Interviewer: What is the target?

Designer: It is an archaeal kanamycin nucleotidyltransferase C-terminal domain-containing protein, or possibly one domain of it. The site spans several helices and their neighboring loops.

Interviewer: The target sequence is: MAEKLEKAVAENDRADFTEELRWAAETVTESLAAVRNAHLKRDQRDLRTRAFYMAWDTARVVFLYNRRYVLTTSWFWKQLFECRDQPRGFRKLVDVVAGFEKSTDSELLDAAEELWRETILMVERRGISLESKDISV

The starting minibinder, 69 residues long, is: SYFFFPDSPLIRRTVEAGNEVLRRSPGLSEQTVAEKLAATHMKALASAEGKERKMLLLAAKAQLERARS

Folding the sequences together gives this model.
């Protein structure tokens, strides 16, 4: 029983998560578009809501990139920041984008743009082509 | 939509079941919490196929690594 599970886990180390990672990264691009739109409309509540969702979408990319599964959302941020591979400046950017650090609306948008850019760069360094990285909003 | 469960009712129900177990069992050590959450994921793994199986095997790996610590 346990030996069969260990074998399946080891075989899964070679599983391909490219499609899952590509779609997760494309979702971040779509969430950034929503953040940009909320900022243009000067809708502060929508801006902060969309930015938080974007931070969640970015976390999905990082967890998939690191092949890590979060057993409970109570550990979400702790486990996220423990990942070996992260976008450059990830913790500081996430703290602003997710609303854990105070920011002006302009500072929030700048952080969201940088978070998106660094996340896409990380994914592309693995050789994954992202068809929607230039999606206009 | 939930972060770990992009369109997977099985994974969503699995995490919700684990959260319920934690809610009923306050004060547990981190290791005991991980064991209980892993148990809910191993139950789901028995019926999992395709991308859900790939994801649940990541949870199994995390538990096996904790057991070896």

How are the variants judged?

Designer: Each is compared with the parent sequence, the best design so far. All structures and effects are predictions from a model, untested by experiment.

Interviewer: What does Ala60 to Arg do in the binder's third helix?

Designer: Predicted binding is greatly reduced. Ala60 rests against target Leu5, whereas the arginine variant cannot be placed reliably. A long, charged side chain probably fits poorly there.

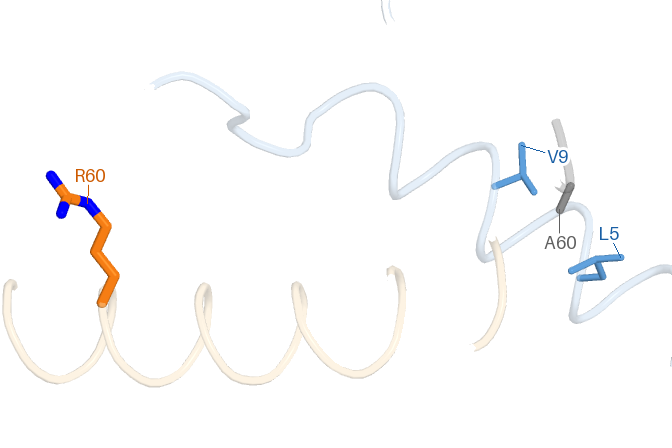
Ala60 to Arg, overlaid on the parent pose near target Leu5 and Val9, with the old side chain gray, the new orange and target residues blue. These views use one predicted model apiece and draw its polar contacts as dashes; a bond that most other predictions lack is treated as absent in the text.

Interviewer: And Leu37 to Ile, in the second helix?

Designer: Predicted binding is essentially unchanged, so leucine stays. Both isomers touch target Leu71 and Thr72, suggesting that either branching pattern fits.

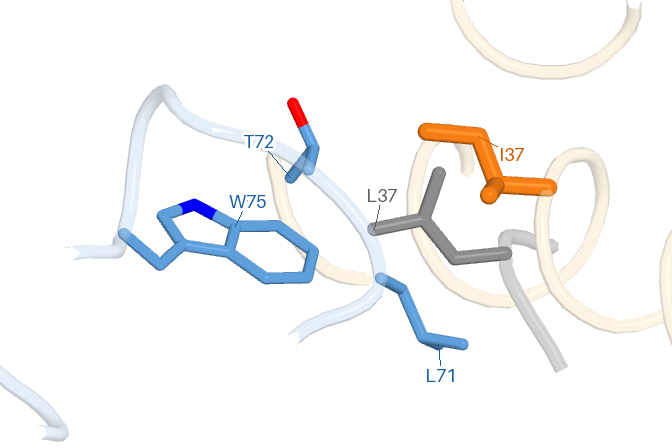
Leu37 to Ile beside target Leu71, Thr72 and Trp75.

Interviewer: What about Phe3 to Met, in the binder's opening loop?

Designer: Computed binding holds about level, and the parent sequence stands. Phe3 lies against target Trp56, Ala59, Arg60, Phe63 and Phe76, while methionine keeps only the backbone hydrogen bond to Arg60. The contacts don't explain why that loss costs so little.

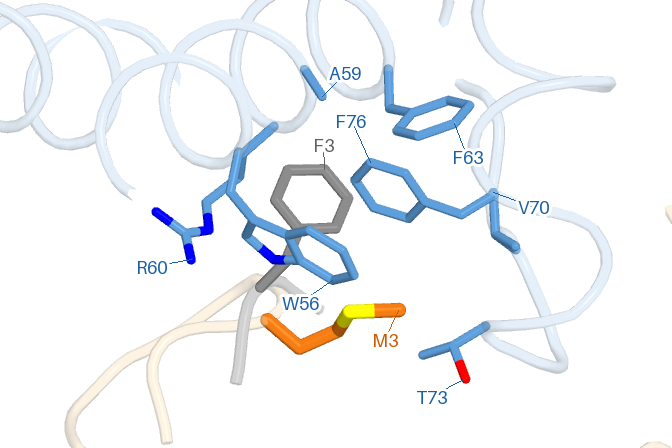
Phe3 to Met among target Trp56, Arg60, Phe63 and Phe76.

Interviewer: How does Leu45 to Gln fare in the second helix?

Designer: It is computed to be highly unfavorable. Leu45 only grazes target Leu5, yet the variant has no dependable binding arrangement. That small contact hardly accounts for it; perhaps leucine supports the binder's own fold.

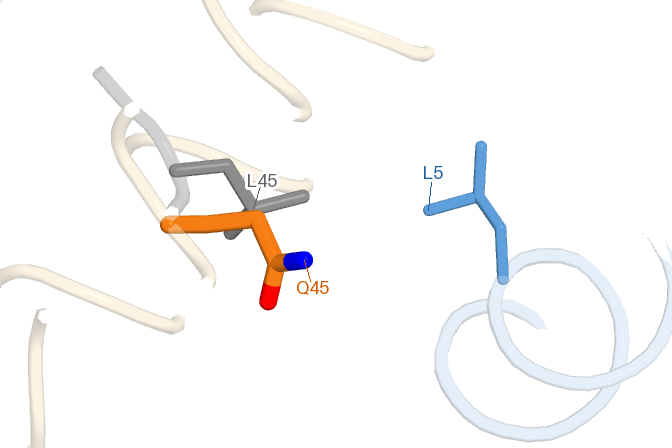
Leu45 to Gln, overlaid on the parent pose near target Leu5.

Interviewer: And Phe3 to Leu?

Designer: Predicted binding is about the same, so Phe3 remains. Leucine keeps the backbone hydrogen bond to target Arg60 and touches Phe63, Val70 and Phe76. An aromatic ring seems dispensable at this position.

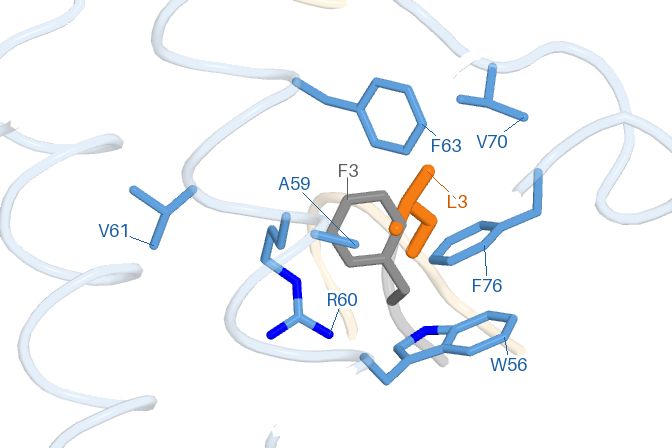
Phe3 to Leu among target Arg60, Phe63, Val70 and Phe76.

Interviewer: What happens with Leu57 to Ile, in the third helix?

Designer: Computed binding goes down. Isoleucine retains leucine's contacts with target Ala8 and Asn12 and adds Val9, but the binder shifts, and its His41 loses a hydrogen bond to target Tyr69. Branching closer to the backbone may disturb the fit.

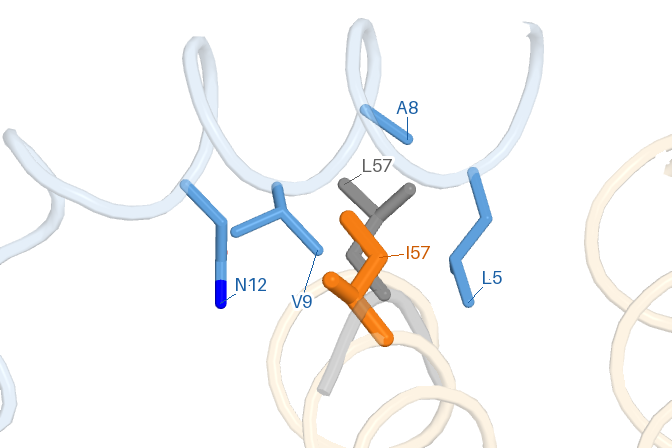
Leu57 to Ile near target Ala8, Val9 and Asn12.

Interviewer: And next door, Leu58 to Glu?

Designer: Predicted binding is much weaker. Leu58 sits against target Phe17 and Arg67. Glutamate forms a salt bridge with Arg67 but gives up Phe17, and the binder moves. The charge pair apparently cannot replace nonpolar packing.

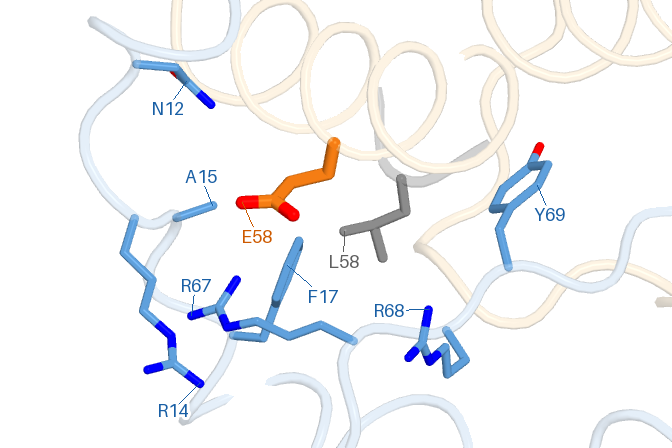
Leu58 to Glu beside target Phe17 and Arg67.

Interviewer: What about the opposite charge, Leu58 to Arg?

Designer: Computed binding falls sharply, and no trustworthy pose emerges. Arginine would bring positive charge near target Arg67 and probably suits the Phe17 ring less well than leucine does.

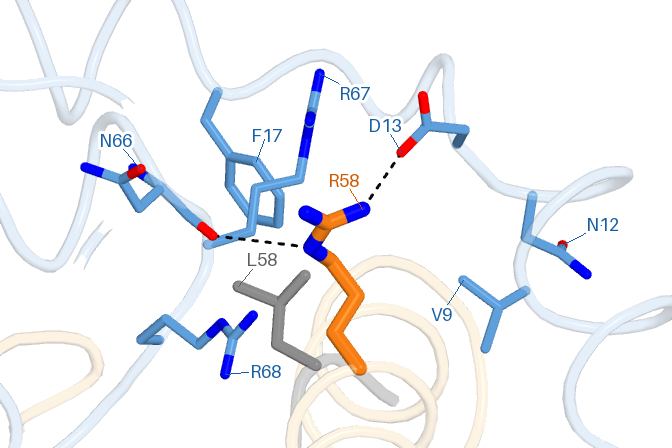
Leu58 to Arg near target Phe17, Arg67 and Arg68.

Interviewer: And Leu58 to Met?

Designer: Predicted binding is reduced. Methionine keeps target Phe17 and Arg67 and also reaches Leu64, Arg68 and Tyr69, but the binder repositions, trading contacts elsewhere. Leucine's shape seems to matter along with its hydrophobicity.

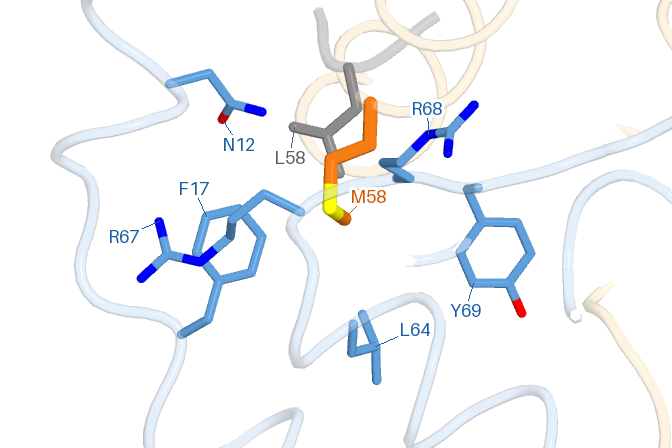
Leu58 to Met among target Phe17, Leu64, Arg67 and Tyr69.

Interviewer: How about Leu58 to Pro?

Designer: That substitution is computed to be very unfavorable, leaving no reliable pose. Proline lacks the backbone hydrogen a helix needs, so it likely distorts the third helix while removing leucine's packing against target Phe17.

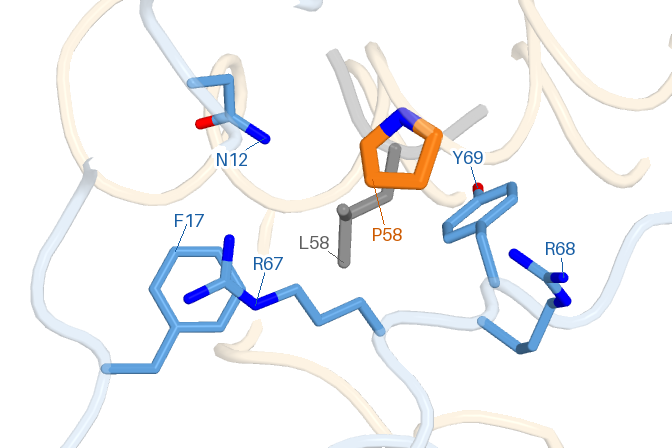
Leu58 to Pro near target Phe17 and Arg67.

Interviewer: What does Lys54 to His do, earlier in that helix?

Designer: Predicted binding drops steeply. Lys54 forms a salt bridge with target Glu20, hydrogen bonds to Asn12 and the Asp16 backbone, and touches Ala15 and Phe17. Histidine, in a shifted pose, contacts only Asn12 and Phe17. Being shorter and mostly neutral, it probably cannot do lysine's job.

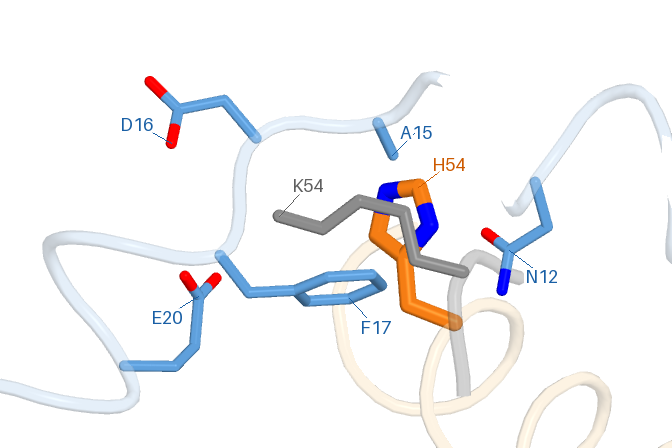
Lys54 to His near target Asn12, Asp16, Phe17 and Glu20.

Interviewer: And Asn19 to Asp, in the first helix?

Designer: Predicted binding is improved, and this variant becomes the parent sequence. Asparagine hydrogen bonds to target Thr72; aspartate instead lies against Thr73, bonding to both its backbone and side chain. A carboxylate is a good hydrogen bond acceptor, which may suit this loop. Contacts also rearrange elsewhere, with binder Tyr2 meeting target Trp56.

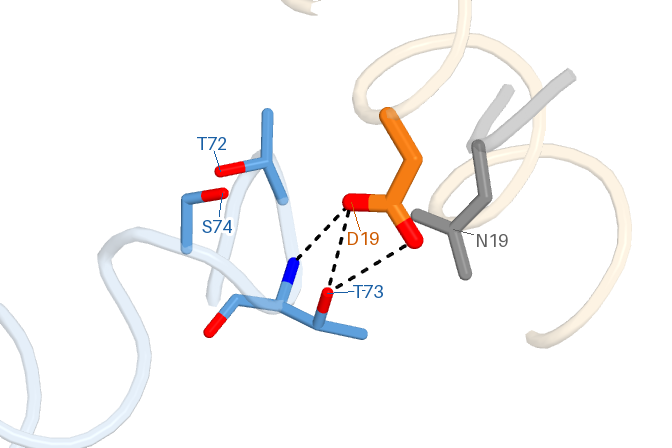
Asn19 to Asp beside target Thr72, Thr73 and Ser74.

Interviewer: On that background, what about Lys54 to Val?

Designer: Computed binding goes far down. Valine touches target Asn12, Ala15 and Phe17, but the Glu20 salt bridge and Asp16 hydrogen bond vanish as the binder shifts. As with histidine, lysine's reach and charge appear to be missed.

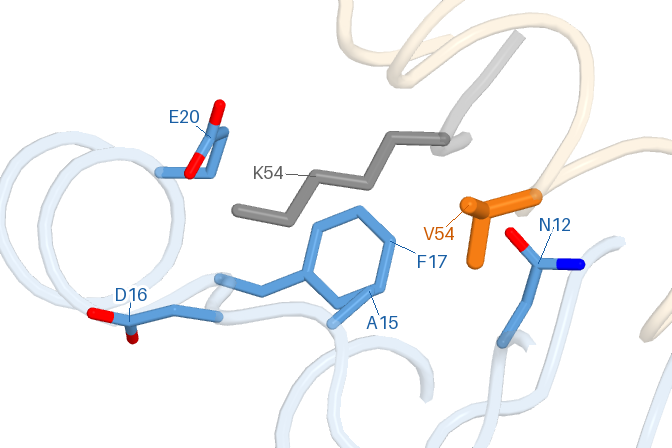
Lys54 to Val near target Ala15, Asp16, Phe17 and Glu20.

Interviewer: How does His41 to Tyr fare in the second helix?

Designer: Predicted binding is stronger, so Tyr41 is carried forward with Asp19. In the parent sequence, His41 no longer has a stable target contact, whereas tyrosine meets target Leu5. The binder also moves, and its Glu35 gains a hydrogen bond to the backbone of target Ala2. The benefit could come from the larger ring, the repositioning or both.

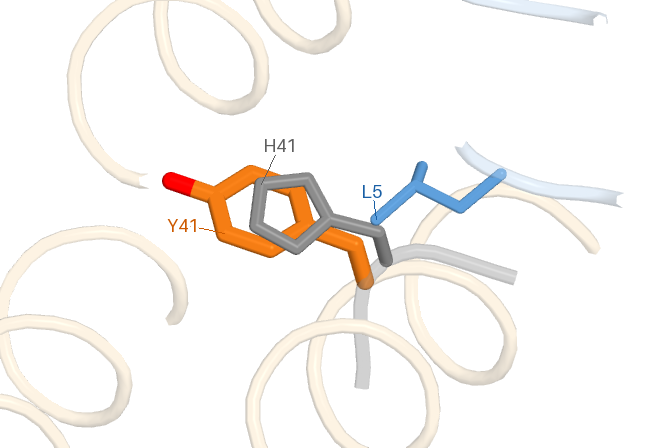
His41 to Tyr near target Leu5, with the earlier binder overlaid on the new pose.

Interviewer: And its neighbor, Met42 to Glu?

Designer: Computed binding goes up, and Glu42 joins the parent sequence. Methionine touches target Met1, Lys4 and Leu5, while glutamate has no lasting partner. Binder Phe5 gains contact with target Arg60, and binder Tyr41 loses target Leu5. These contacts don't readily explain the improvement.

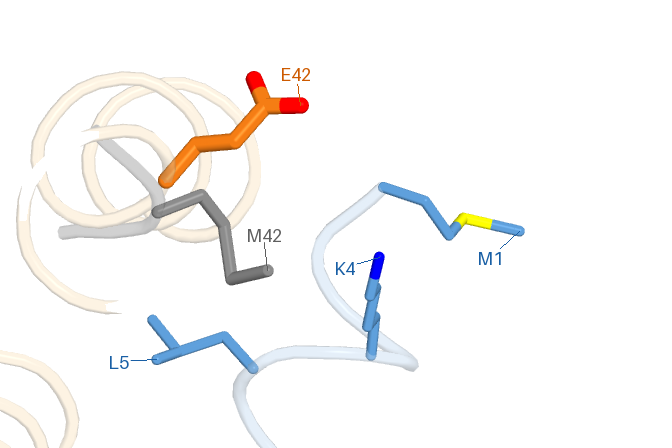
Met42 to Glu near target Met1, Lys4 and Leu5.

Interviewer: What about Leu64 to Lys, in the binder's third helix?

Designer: Predicted binding is far weaker. Leucine rests on target Leu5, but lysine merely brushes Leu5 and Glu6. The pose changes, and binder Phe5 loses packing that includes target Arg60 and Tyr69. A nonpolar contact here may help hold the whole binder in place.

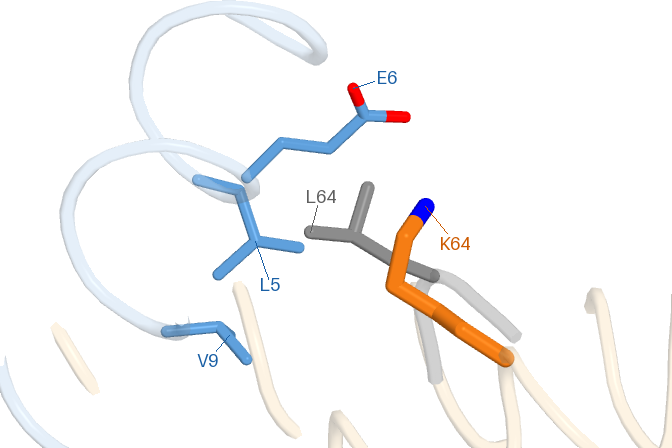
Leu64 to Lys near target Leu5, Glu6 and Val9.

Interviewer: And Leu57 to Glu?

Designer: It is computed to be strongly unfavorable. Leucine covers target Ala8, Val9 and Asn12, while the variant finds no convincing placement. Burying a charge against that largely nonpolar surface is probably costly.

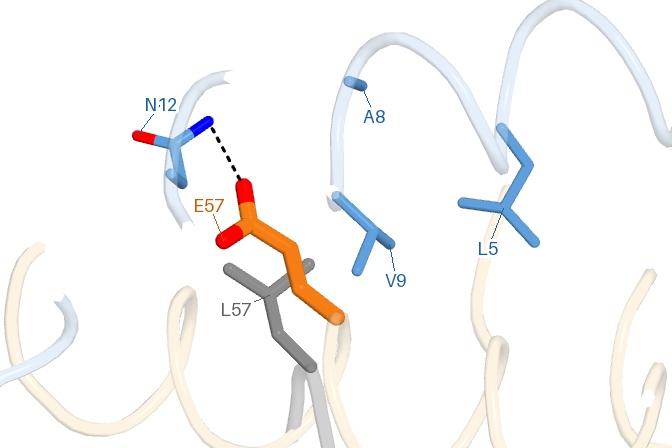
Leu57 to Glu near target Ala8, Val9 and Asn12.

Interviewer: Which design comes out best overall?

Designer: The one combining Asn19 to Asp, His41 to Tyr and Met42 to Glu. Its predicted binding is much stronger than the starting design's, and its interface is modelled with confidence.

Its sequence is: SYFFFPDSPLIRRTVEAGDEVLRRSPGLSEQTVAEKLAATYEKALASAEGKERKMLLLAAKAQLERARS

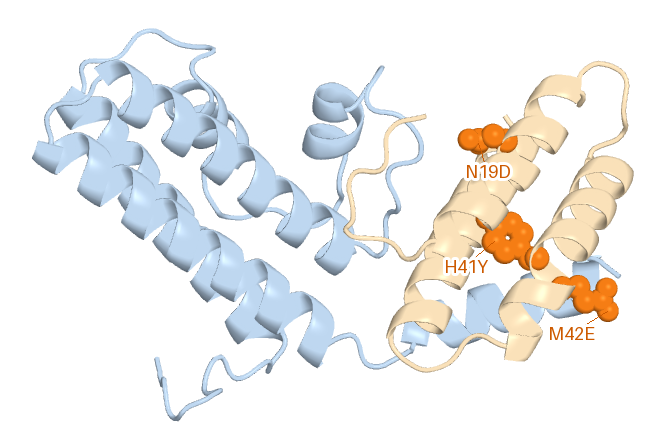
The final complex, with the target pale blue, the binder pale orange and the substituted side chains as orange spheres.

Interviewer: So what does this target want from a binder?

Designer: The predictions favor a closely fitted third helix. That means leucine at binder position 57 against target Ala8, Val9 and Asn12, leucine at 58 against target Phe17, Arg67 and Tyr69, and small Ala60 and nonpolar Leu64 against target Leu5. Position 54 favors a long, positive lysine that reaches target Glu20.

The binder's opening loop supplies another patch. In the final model, its Phe4 covers target Trp56, Phe63 and Phe76, where binder Phe3 initially sits, though no variant probes Phe4 itself. Binder Asp19, Tyr41 and Glu42 are favored too, but none holds a steady target contact in that model, so their benefit may be indirect.

The predictions argue against charge at binder positions 57, 58, 60 and 64, proline at 58, shorter side chains at 54 and glutamine at 45. At 57 and 58, even the similar nonpolar replacements reduce predicted binding, so leucine is the favored choice at both.